One arginine on the target, the fatty acid metabolism regulator protein, lay against a tyrosine and a tryptophan of the starting 65-residue minibinder while pairing its charge with a glutamate.

Target sequence: MIINAKGPASFAEKYIVRSIWDNKFPPGSILPAERELSELIGVTRTTLREVLQRLARDGWLKIQHGKPTRVNNFWETSGLNILETIADLNPEGFPVLVDQLLSARTNVSAIYFRGALRYNPDTAVDVLAKIHQLEDTAESYAEFDYLLHHTLAFSSGNPLYVLILNGFKGLYSRVGRYYFTSSDARLLALNFYKELELLAQAKNYLDVPALMRTYGMNSGKMWLQLRDDMPASIAQDN

Starting binder: DSFVTDEIKNKVYRYLRNGKYLEGLMYLISLYDEIYNDKRDSDRVEEYWDEFFDLVDIYEDHIRQ

Folding the sequences together gives this model.
């Protein structure tokens, strides 16, 4: 096993998470005792305890006083907080993971875009007016797309949408910068932003879901054309 | 023939009544996915979307109180 880590705690964390992923410590099983595990990994017991607490907080492990530490089924117990870790663990599966996350984001955003135009249409008009000064670059489109989603999630009036979007933030920025290297992807998005602006100006929240479904389908097709060429470095936190 | 059945409505109402707003939202997102992936009659799909967003309106009106 090759692990690229910046210190003992990072190494131990990656070792344990990799071992869970590879079924060396399968979901539902009991983790080796702290002493045995610290010797296996080559870190101090103090370092290991800190790592185990972080992994339990993130949903990988269940720690109970006086009981062996249990390995969770992280698909049931973790949240969006582990997305970057999963991406690192499975670089071959990363494009498919991104497909699944974009689909989930599309569903949530249809709801909060509609809500934003229903409850705060002037805020939507204000943020969308920025498209008239949008530079035709990958970075500018990725920044605007995130700003748009964050603004509309917040102005929809339910903070749960913002919390969900924040869980995507790391991958959103990196994948978005890659996606928007395509000039076709930027044109598709610009046309969508212009159509959404017209709906916001008309206070027409009722037509938002159909627009979102069409854009989601077309942008998804665009992503399928781009995903296989995505550099593995996009999965890395950088 | 209706996508939003009494059972679906009652489940959303139970989430709202019990203050389980995240669970209610996750349930709505799952319903969205069901309609989006429905390959049946396209004429009725638009009625399903209308029913779904009426349900979303109920949820959001409650959250905003």
């Amino acid at each position: 096993m090759i692990i690229n880590a910046k210190g003992p705690a990072s190494f131990a964390e990656k070792y344990i998470v990799r071992s869970i992923w590879d079924n060396k410590f399968p979901p539902g099983s009991i983790l080796p005792a702290e002493r045995e595990l610290s010797e296996l990994i080559g870190v101090t017991r103090t370092t290991l305890r800190e790592v185990l607490q972080r992994l339990a907080r993130d949903g990988w492990l269940k720690i109970q006083h006086g009981k062996p530490t249990r390995v969770n089924n992280f698909w049931e117990t973790s949240g969006l907080n582990i997305l970057e870790t999963i991406a690192d663990l499975n670089p071959e599966g990363f494009p498919v993971l991104v497909d699944q996350l974009l689909s989930a984001r599309t569903n949530v955003s249809a709801i909060y875009f509609r809500g934003a135009l229903r409850y705060n249409p002037d805020t939507a008009v204000d943020v969308l007016a920025k498209i008239h000064q949008l530079e035709d670059t990958a970075e500018s489109y990725a920044e605007f797309d995130y700003l748009l989603h964050h603004t509309l999630a917040f102005s929809s009036g339910n903070p749960l949408y913002v919390l969900i979007l924040n869980g995507f933030k790391g991958l959103y920025s990196r994948v978005g910068r890659y996606y928007f290297t395509s000039s076709d992807a930027r044109l598709l998005a610009l046309n969508f932003y212009k159509e959404l602006e017209l709906l916001a100006q008309a206070k027409n929240y009722l037509d938002v879901p159909a627009l979102m479904r069409t854009y989601g389908m077309n942008s998804g097709k665009m992503w399928l054309q781009l995903r296989d060429d995505m550099p593995a470095s996009i999965a890395q936190d950088n | 023939d209706s996508f939003v059945t009494d059972e679906i409505k009652n489940k959303v109402y139970r989430y709202l009544r019990n203050g389980k707003y995240l669970e209610g939202l996750m349930y709505l997102i799952s319903l969205y996915d069901e309609i989006y992936n429905d390959k049946r009659d396209s004429d009725r799909v638009e009625e399903y979307w209308d029913e779904f967003f009426d349900l979303v309106d109920i949820y959001e009106d409650h959250i905003r109180q």

All structures and binding outcomes here were computed predictions, and none was measured in a laboratory. Residues numbered above 100 belong to the target, and the rest to the binder.

That arginine was R213, and its partners were Y36, W49 and E46. Binder helix 2 also placed L22 and L25 on L160, I29 on V108, and Y32 and D33 at N107. Helix 3 put F52 and F53 on I111, D57 at R114 and R118, and R64 on Y119. Each trial was built on the reference, the best design so far, and compared with it.

## Trial 1

Y21L/Y59S/R64F scored level with the starting design, which remained the reference. At the end of helix 3, F64 kept the packing on Y119 and reached G157, but could not supply arginine's hydrogen bond to the S156 backbone. S59 lost only glancing contacts, and L21 still grazed L160. Gains and losses elsewhere may have balanced.

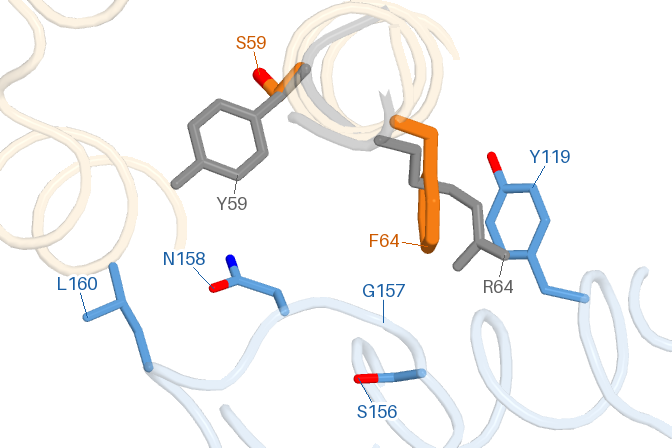
R64F and Y59S near target Y119, G157 and N158, with old side chains gray, new ones orange and target residues blue. These views use one predicted model apiece and draw its polar contacts as dashes; the discussion ignores those that don't recur across predictions.

## Trial 2

With I29L/W49E/Y59W/E60V, predicted affinity fell sharply. The replacements altered the side chain on V108, took the tryptophan off R213 and removed the carboxylate that hydrogen-bonded to Y161. No reliable binding arrangement emerged, so the damage could not be traced to any one of them.

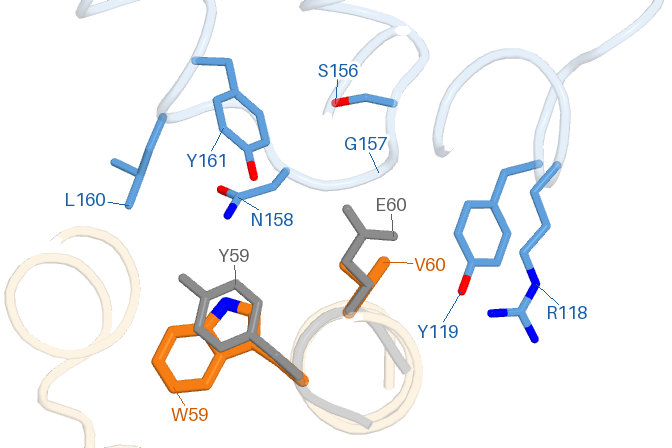
E60V and Y59W near target Y119, N158 and Y161.

## Trial 3

Y21W/W49S/F52I/F53E scored far below the reference. Helix 3 lost the rings that had covered I111, R114, P209 and R213, and the binder could not be placed with confidence. Stripping so much aromatic surface was a plausible cause.

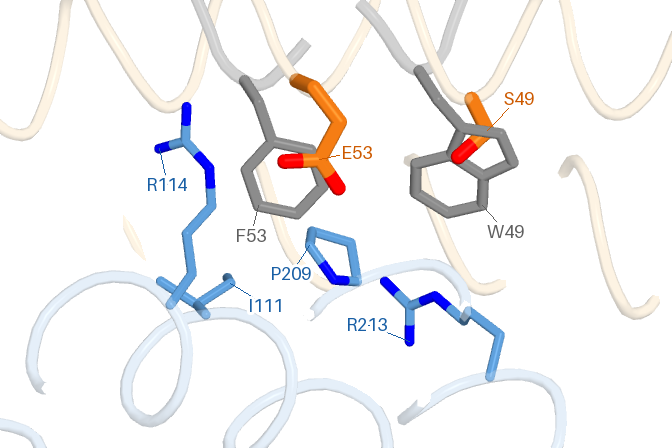
F53E and W49S beside target I111, R114, P209 and R213.

## Trial 4

Predicted affinity rose with Y13K/F53Y, which became the reference. Y53 kept the packing on R114 and P209 but no longer lay on I111. Position 13, in helix 1, had no persistent target contact before or after. A hydroxyl may suit the polar surroundings of R114, and lysine an exposed helix, but the contacts did not explain the gain.

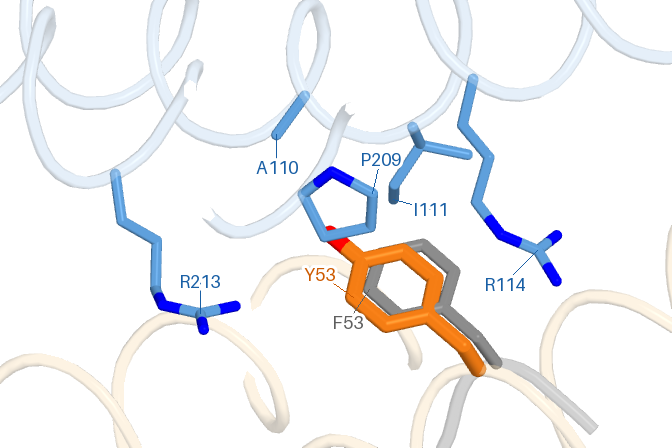
F53Y among target I111, R114 and P209.

## Trial 5

Y21N/I29V/D61E left predicted affinity about the same and was not kept. The smaller V29 rested on N107 instead of V108, and N21 still skimmed L160. E61 lost the hydrogen bond to Y119, while neighbouring E60 gained salt bridges with R114 and R118, perhaps an even trade.

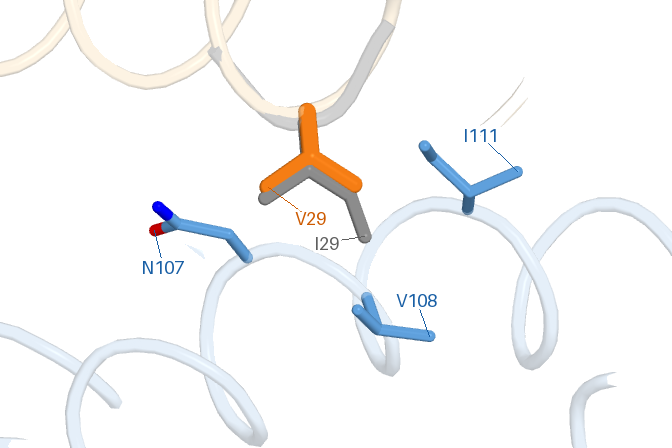
I29V beside target N107, V108 and I111.

## Trial 6

I29V/D33G scored on a par with the reference, which stayed in place. V29 still reached V108, while glycine gave up aspartate's hydrogen bond to N107. That helix 2 bond therefore seemed dispensable, at least alongside valine.

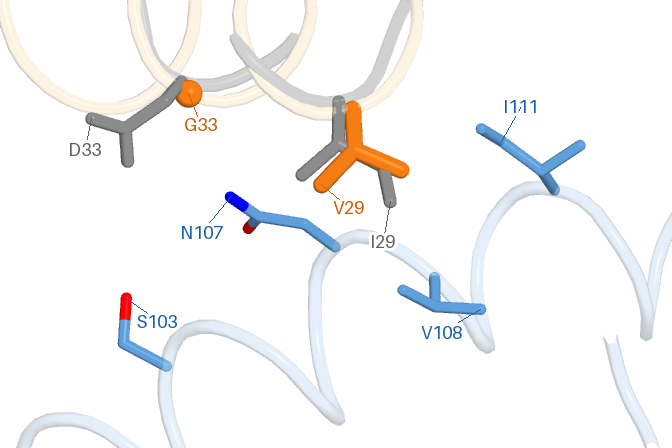
I29V and D33G facing target N107 and V108.

## Trial 7

Predicted affinity hardly moved with Y21N/Y53W/D61E. The larger W53 added A110 and I111 to its contacts, and E60 again paired with R114 and R118 as E61 let go of Y119. However, F52 came off I111 and Y36 off R213, so packing may have been redistributed more than increased.

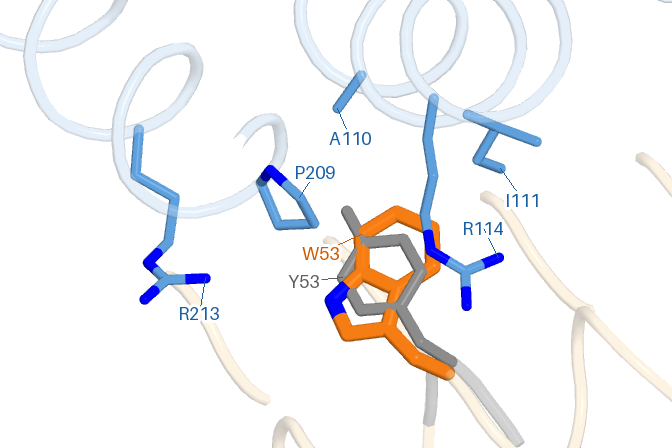
Y53W among target A110, I111, R114 and P209.

## Trial 8

N10R/W49F/Y53F was expected to bind about as well as the reference. F49 still lay on R213, suggesting that a smaller ring could serve there, and F53 regained I111. Position 10, in helix 1, made no lasting contact either way. Reverting position 53 without an evident cost also cautioned against crediting trial 4 to the hydroxyl alone.

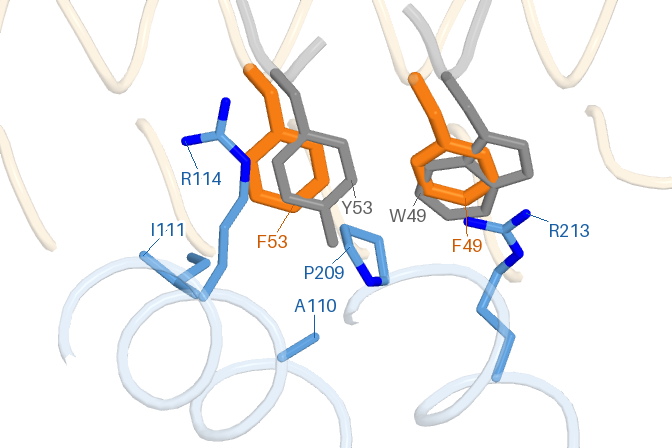
Y53F and W49F beside target I111, R114 and R213.

## Trial 9

Y32T/D33Q/V56Y/R64L was expected to be a weaker binder. Q33 added contacts with S103 and A104, and Y56 settled against I111 and Y161. In exchange, the short T32 lost A110, L64 left Y119 and the S156 backbone for G157, and Y36 came off R213. The new contacts apparently did not repay those losses.

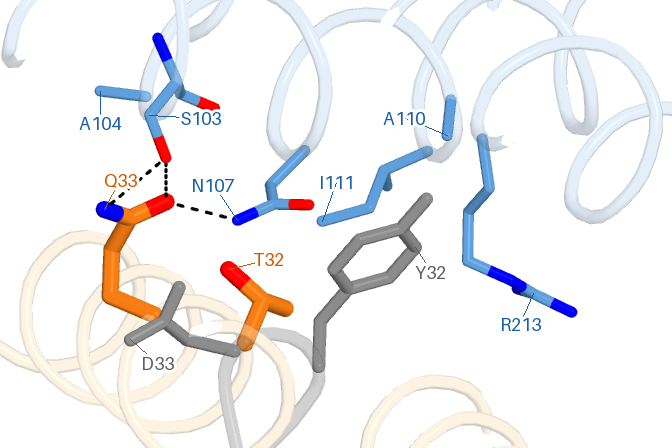
D33Q and Y32T near target S103, A104, N107 and A110.

## Trial 10

For F52W/D57V/R64Y, predicted affinity fell steeply. Valine could not reproduce the salt bridges from D57 to R114 and R118, tryptophan may have crowded I111, and the arginine on Y119 was gone. These remained possibilities, because the modelled complex was too uncertain to read.

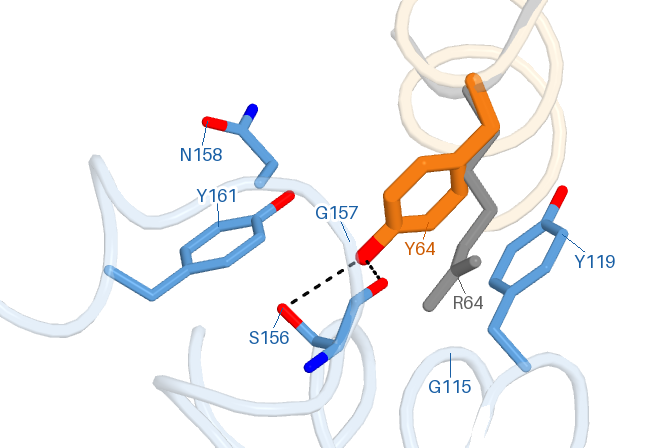
R64Y near target Y119, S156 and G157, with the old binder laid onto the new pose.

## Trial 11

Y21F/L22W/Y36E/W49D scored below the reference. E36 and D49 both formed salt bridges with R213 in place of ring packing, while E46 lost its own. W22 gained packing on L160 and I164, and F21 stayed marginal. The result suggested that R213 was better served by rings against its chain and flat guanidinium group than by extra acids competing for its charge.

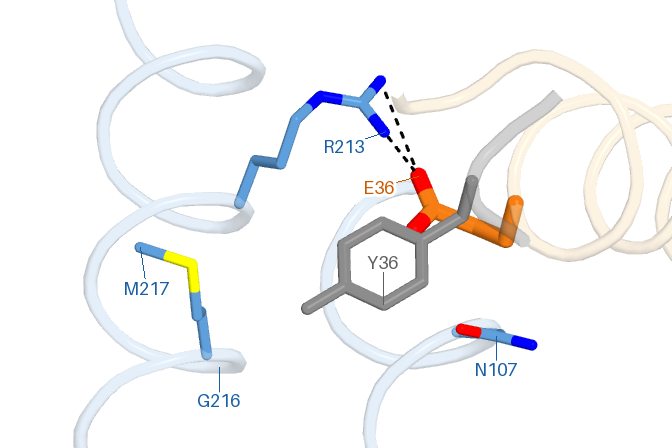
Y36E near target N107, R213, G216 and M217.

## Trial 12

Y21L/L22E/W49F/Y53F made no clear difference to predicted affinity. As in trial 8, F49 held R213 and F53 reached I111. E22 lay against L160, presumably through its methylene groups, so this part of helix 2 appeared to tolerate a charge.

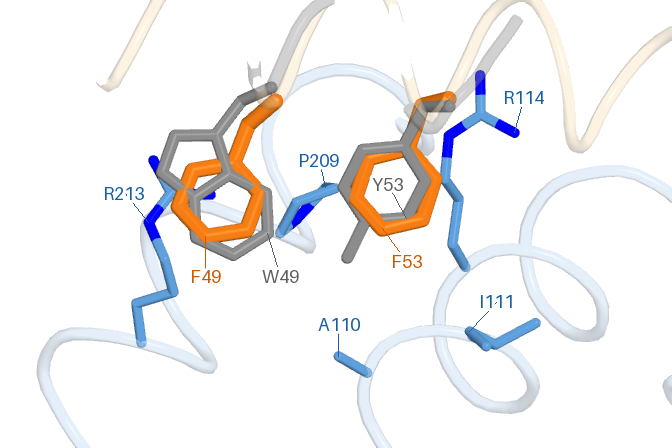
Y53F and W49F near target I111, P209 and R213.

## Trial 13

F52M/V56Y/E60F/R64M was expected to be a much weaker binder. V56 and E60 had only brushed the surface around I111, and bulky rings at both positions may have overfilled that space just as the F52 ring and R64 hydrogen bond were removed. There was no dependable complex in which to check this.

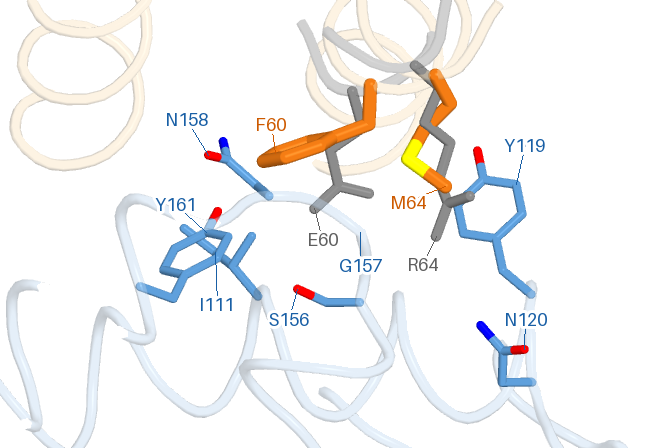
E60F and R64M near target I111, Y119, S156 and Y161.

## Trial 14

D1S/D33G/Y36F/D43P scored above the reference and took its place. Lacking a hydroxyl, F36 traded a hydrogen bond to the M217 backbone for packing on that residue, and stayed on R213. G33 lost the bond to N107, L25 gained I164, and loop positions 1 and 43 remained without stable target contacts. Better nonpolar packing or a loop stiffened by proline could have helped, but no replacement was tested alone.

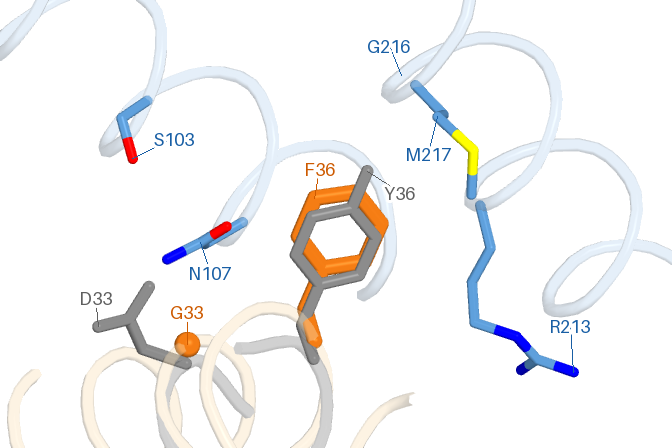
Y36F and D33G near target N107, R213 and M217.

## Trial 15

With Y21D/I29V, predicted affinity was essentially unchanged, and the pair was set aside. D21 grazed L160 as tyrosine had, and V29 kept V108. L25 slipped off I164 and E60 lost its hydrogen bond to Y161, at no apparent net cost.

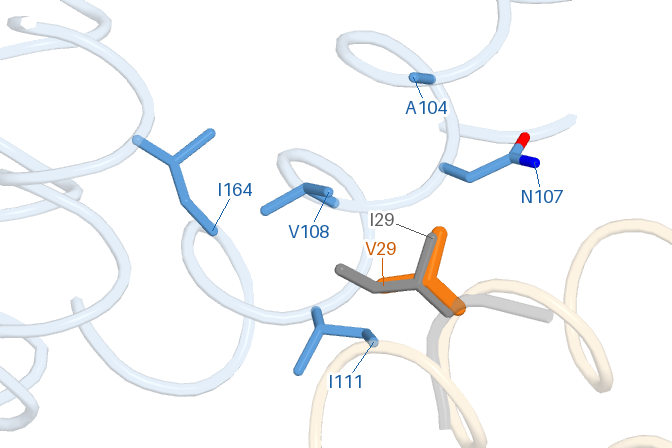
I29V near target V108, I111 and I164.

## Trial 16

Predicted affinity fell with Y32D/F36E/Y53W. D32 kept N107 but lost A110, E36 left R213 and M217, and the salt bridge from E46 to R213 disappeared. W53 made the same contacts as in the neutral trial 7, so exchanging the helix 2 rings for acids was the likelier cause.

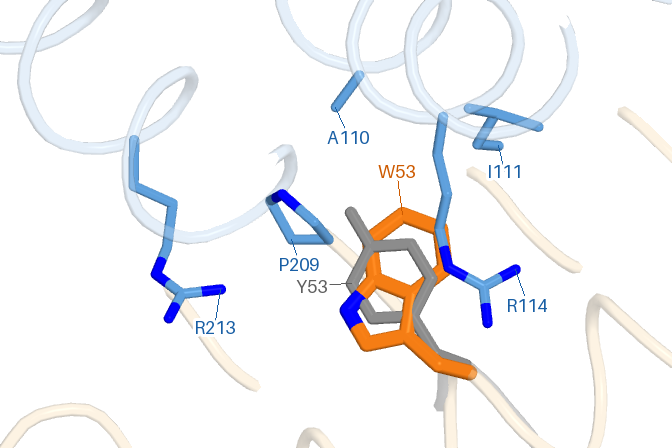
Y53W beside target A110, I111, R114 and P209.

## Trial 17

Y21D/I29V/D61E scored slightly above the reference and was carried forward. It differed from trial 15 only by D61E, which pointed to that replacement. E61 itself gave up R118 and Y119, but E60 gained salt bridges with R114 and R118, so any benefit was probably indirect. The same rearrangement had brought no net gain in trials 5 and 7, suggesting a small effect that depended on the surrounding sequence.

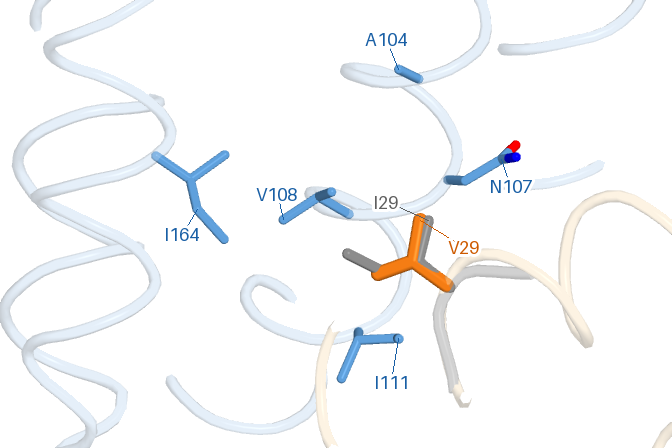
I29V among target A104, N107, V108 and I111.

## Trial 18

G33D/F36E/W49M/Y53F scored far below the reference. D33 restored the hydrogen bond to N107 and F53 regained I111. E36 formed a salt bridge with R213 but lost G216 and M217, while M49 scarcely reached R213. As in trial 11, a new charge pair seemed a poor substitute for the rings around this arginine.

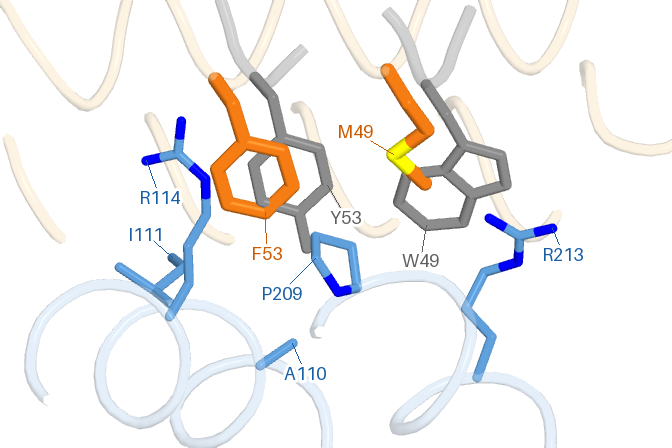
Y53F and W49M beside target I111, R114 and R213.

## What the predictions favored

The best design came from trial 17 and was expected to be a far stronger binder than the start. It carried D1S/Y13K/Y21D/I29V/D33G/Y36F/D43P/F53Y/D61E.

Final binder: SSFVTDEIKNKVKRYLRNGKDLEGLMYLVSLYGEIFNDKRDSPRVEEYWDEFYDLVDIYEEHIRQ

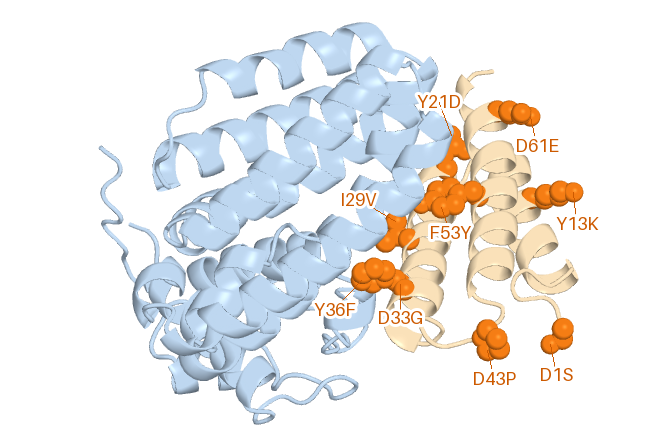
The whole final complex, with the target pale blue, the binder pale orange and side chains that differ from the start as orange spheres.

In this confidently modelled interface, the predictions favored aromatic side chains at the centre: F36 on R213, G216 and M217, tryptophan or phenylalanine at 49 on R213, Y32 on N107 and A110, and F52 on I111. Position 53 accepted phenylalanine, tyrosine or tryptophan against R114 and P209. Aliphatic residues completed the helix 2 face, with L22 on L160, L25 on Y161 and valine or isoleucine at 29 on V108.

Acids fitted beside that packing, with E46 at R213 and both D57 and E60 at R114 and R118. At the edges, R40 lay on M217, Y59 and I63 met N158, and R64 rested on Y119, while positions 21 and 33 were tolerant. Although replacements were always tested in groups, the predictions argued against swapping the central rings for acids or small polar residues, especially around R213, and more tentatively against making positions 57 or 60 hydrophobic.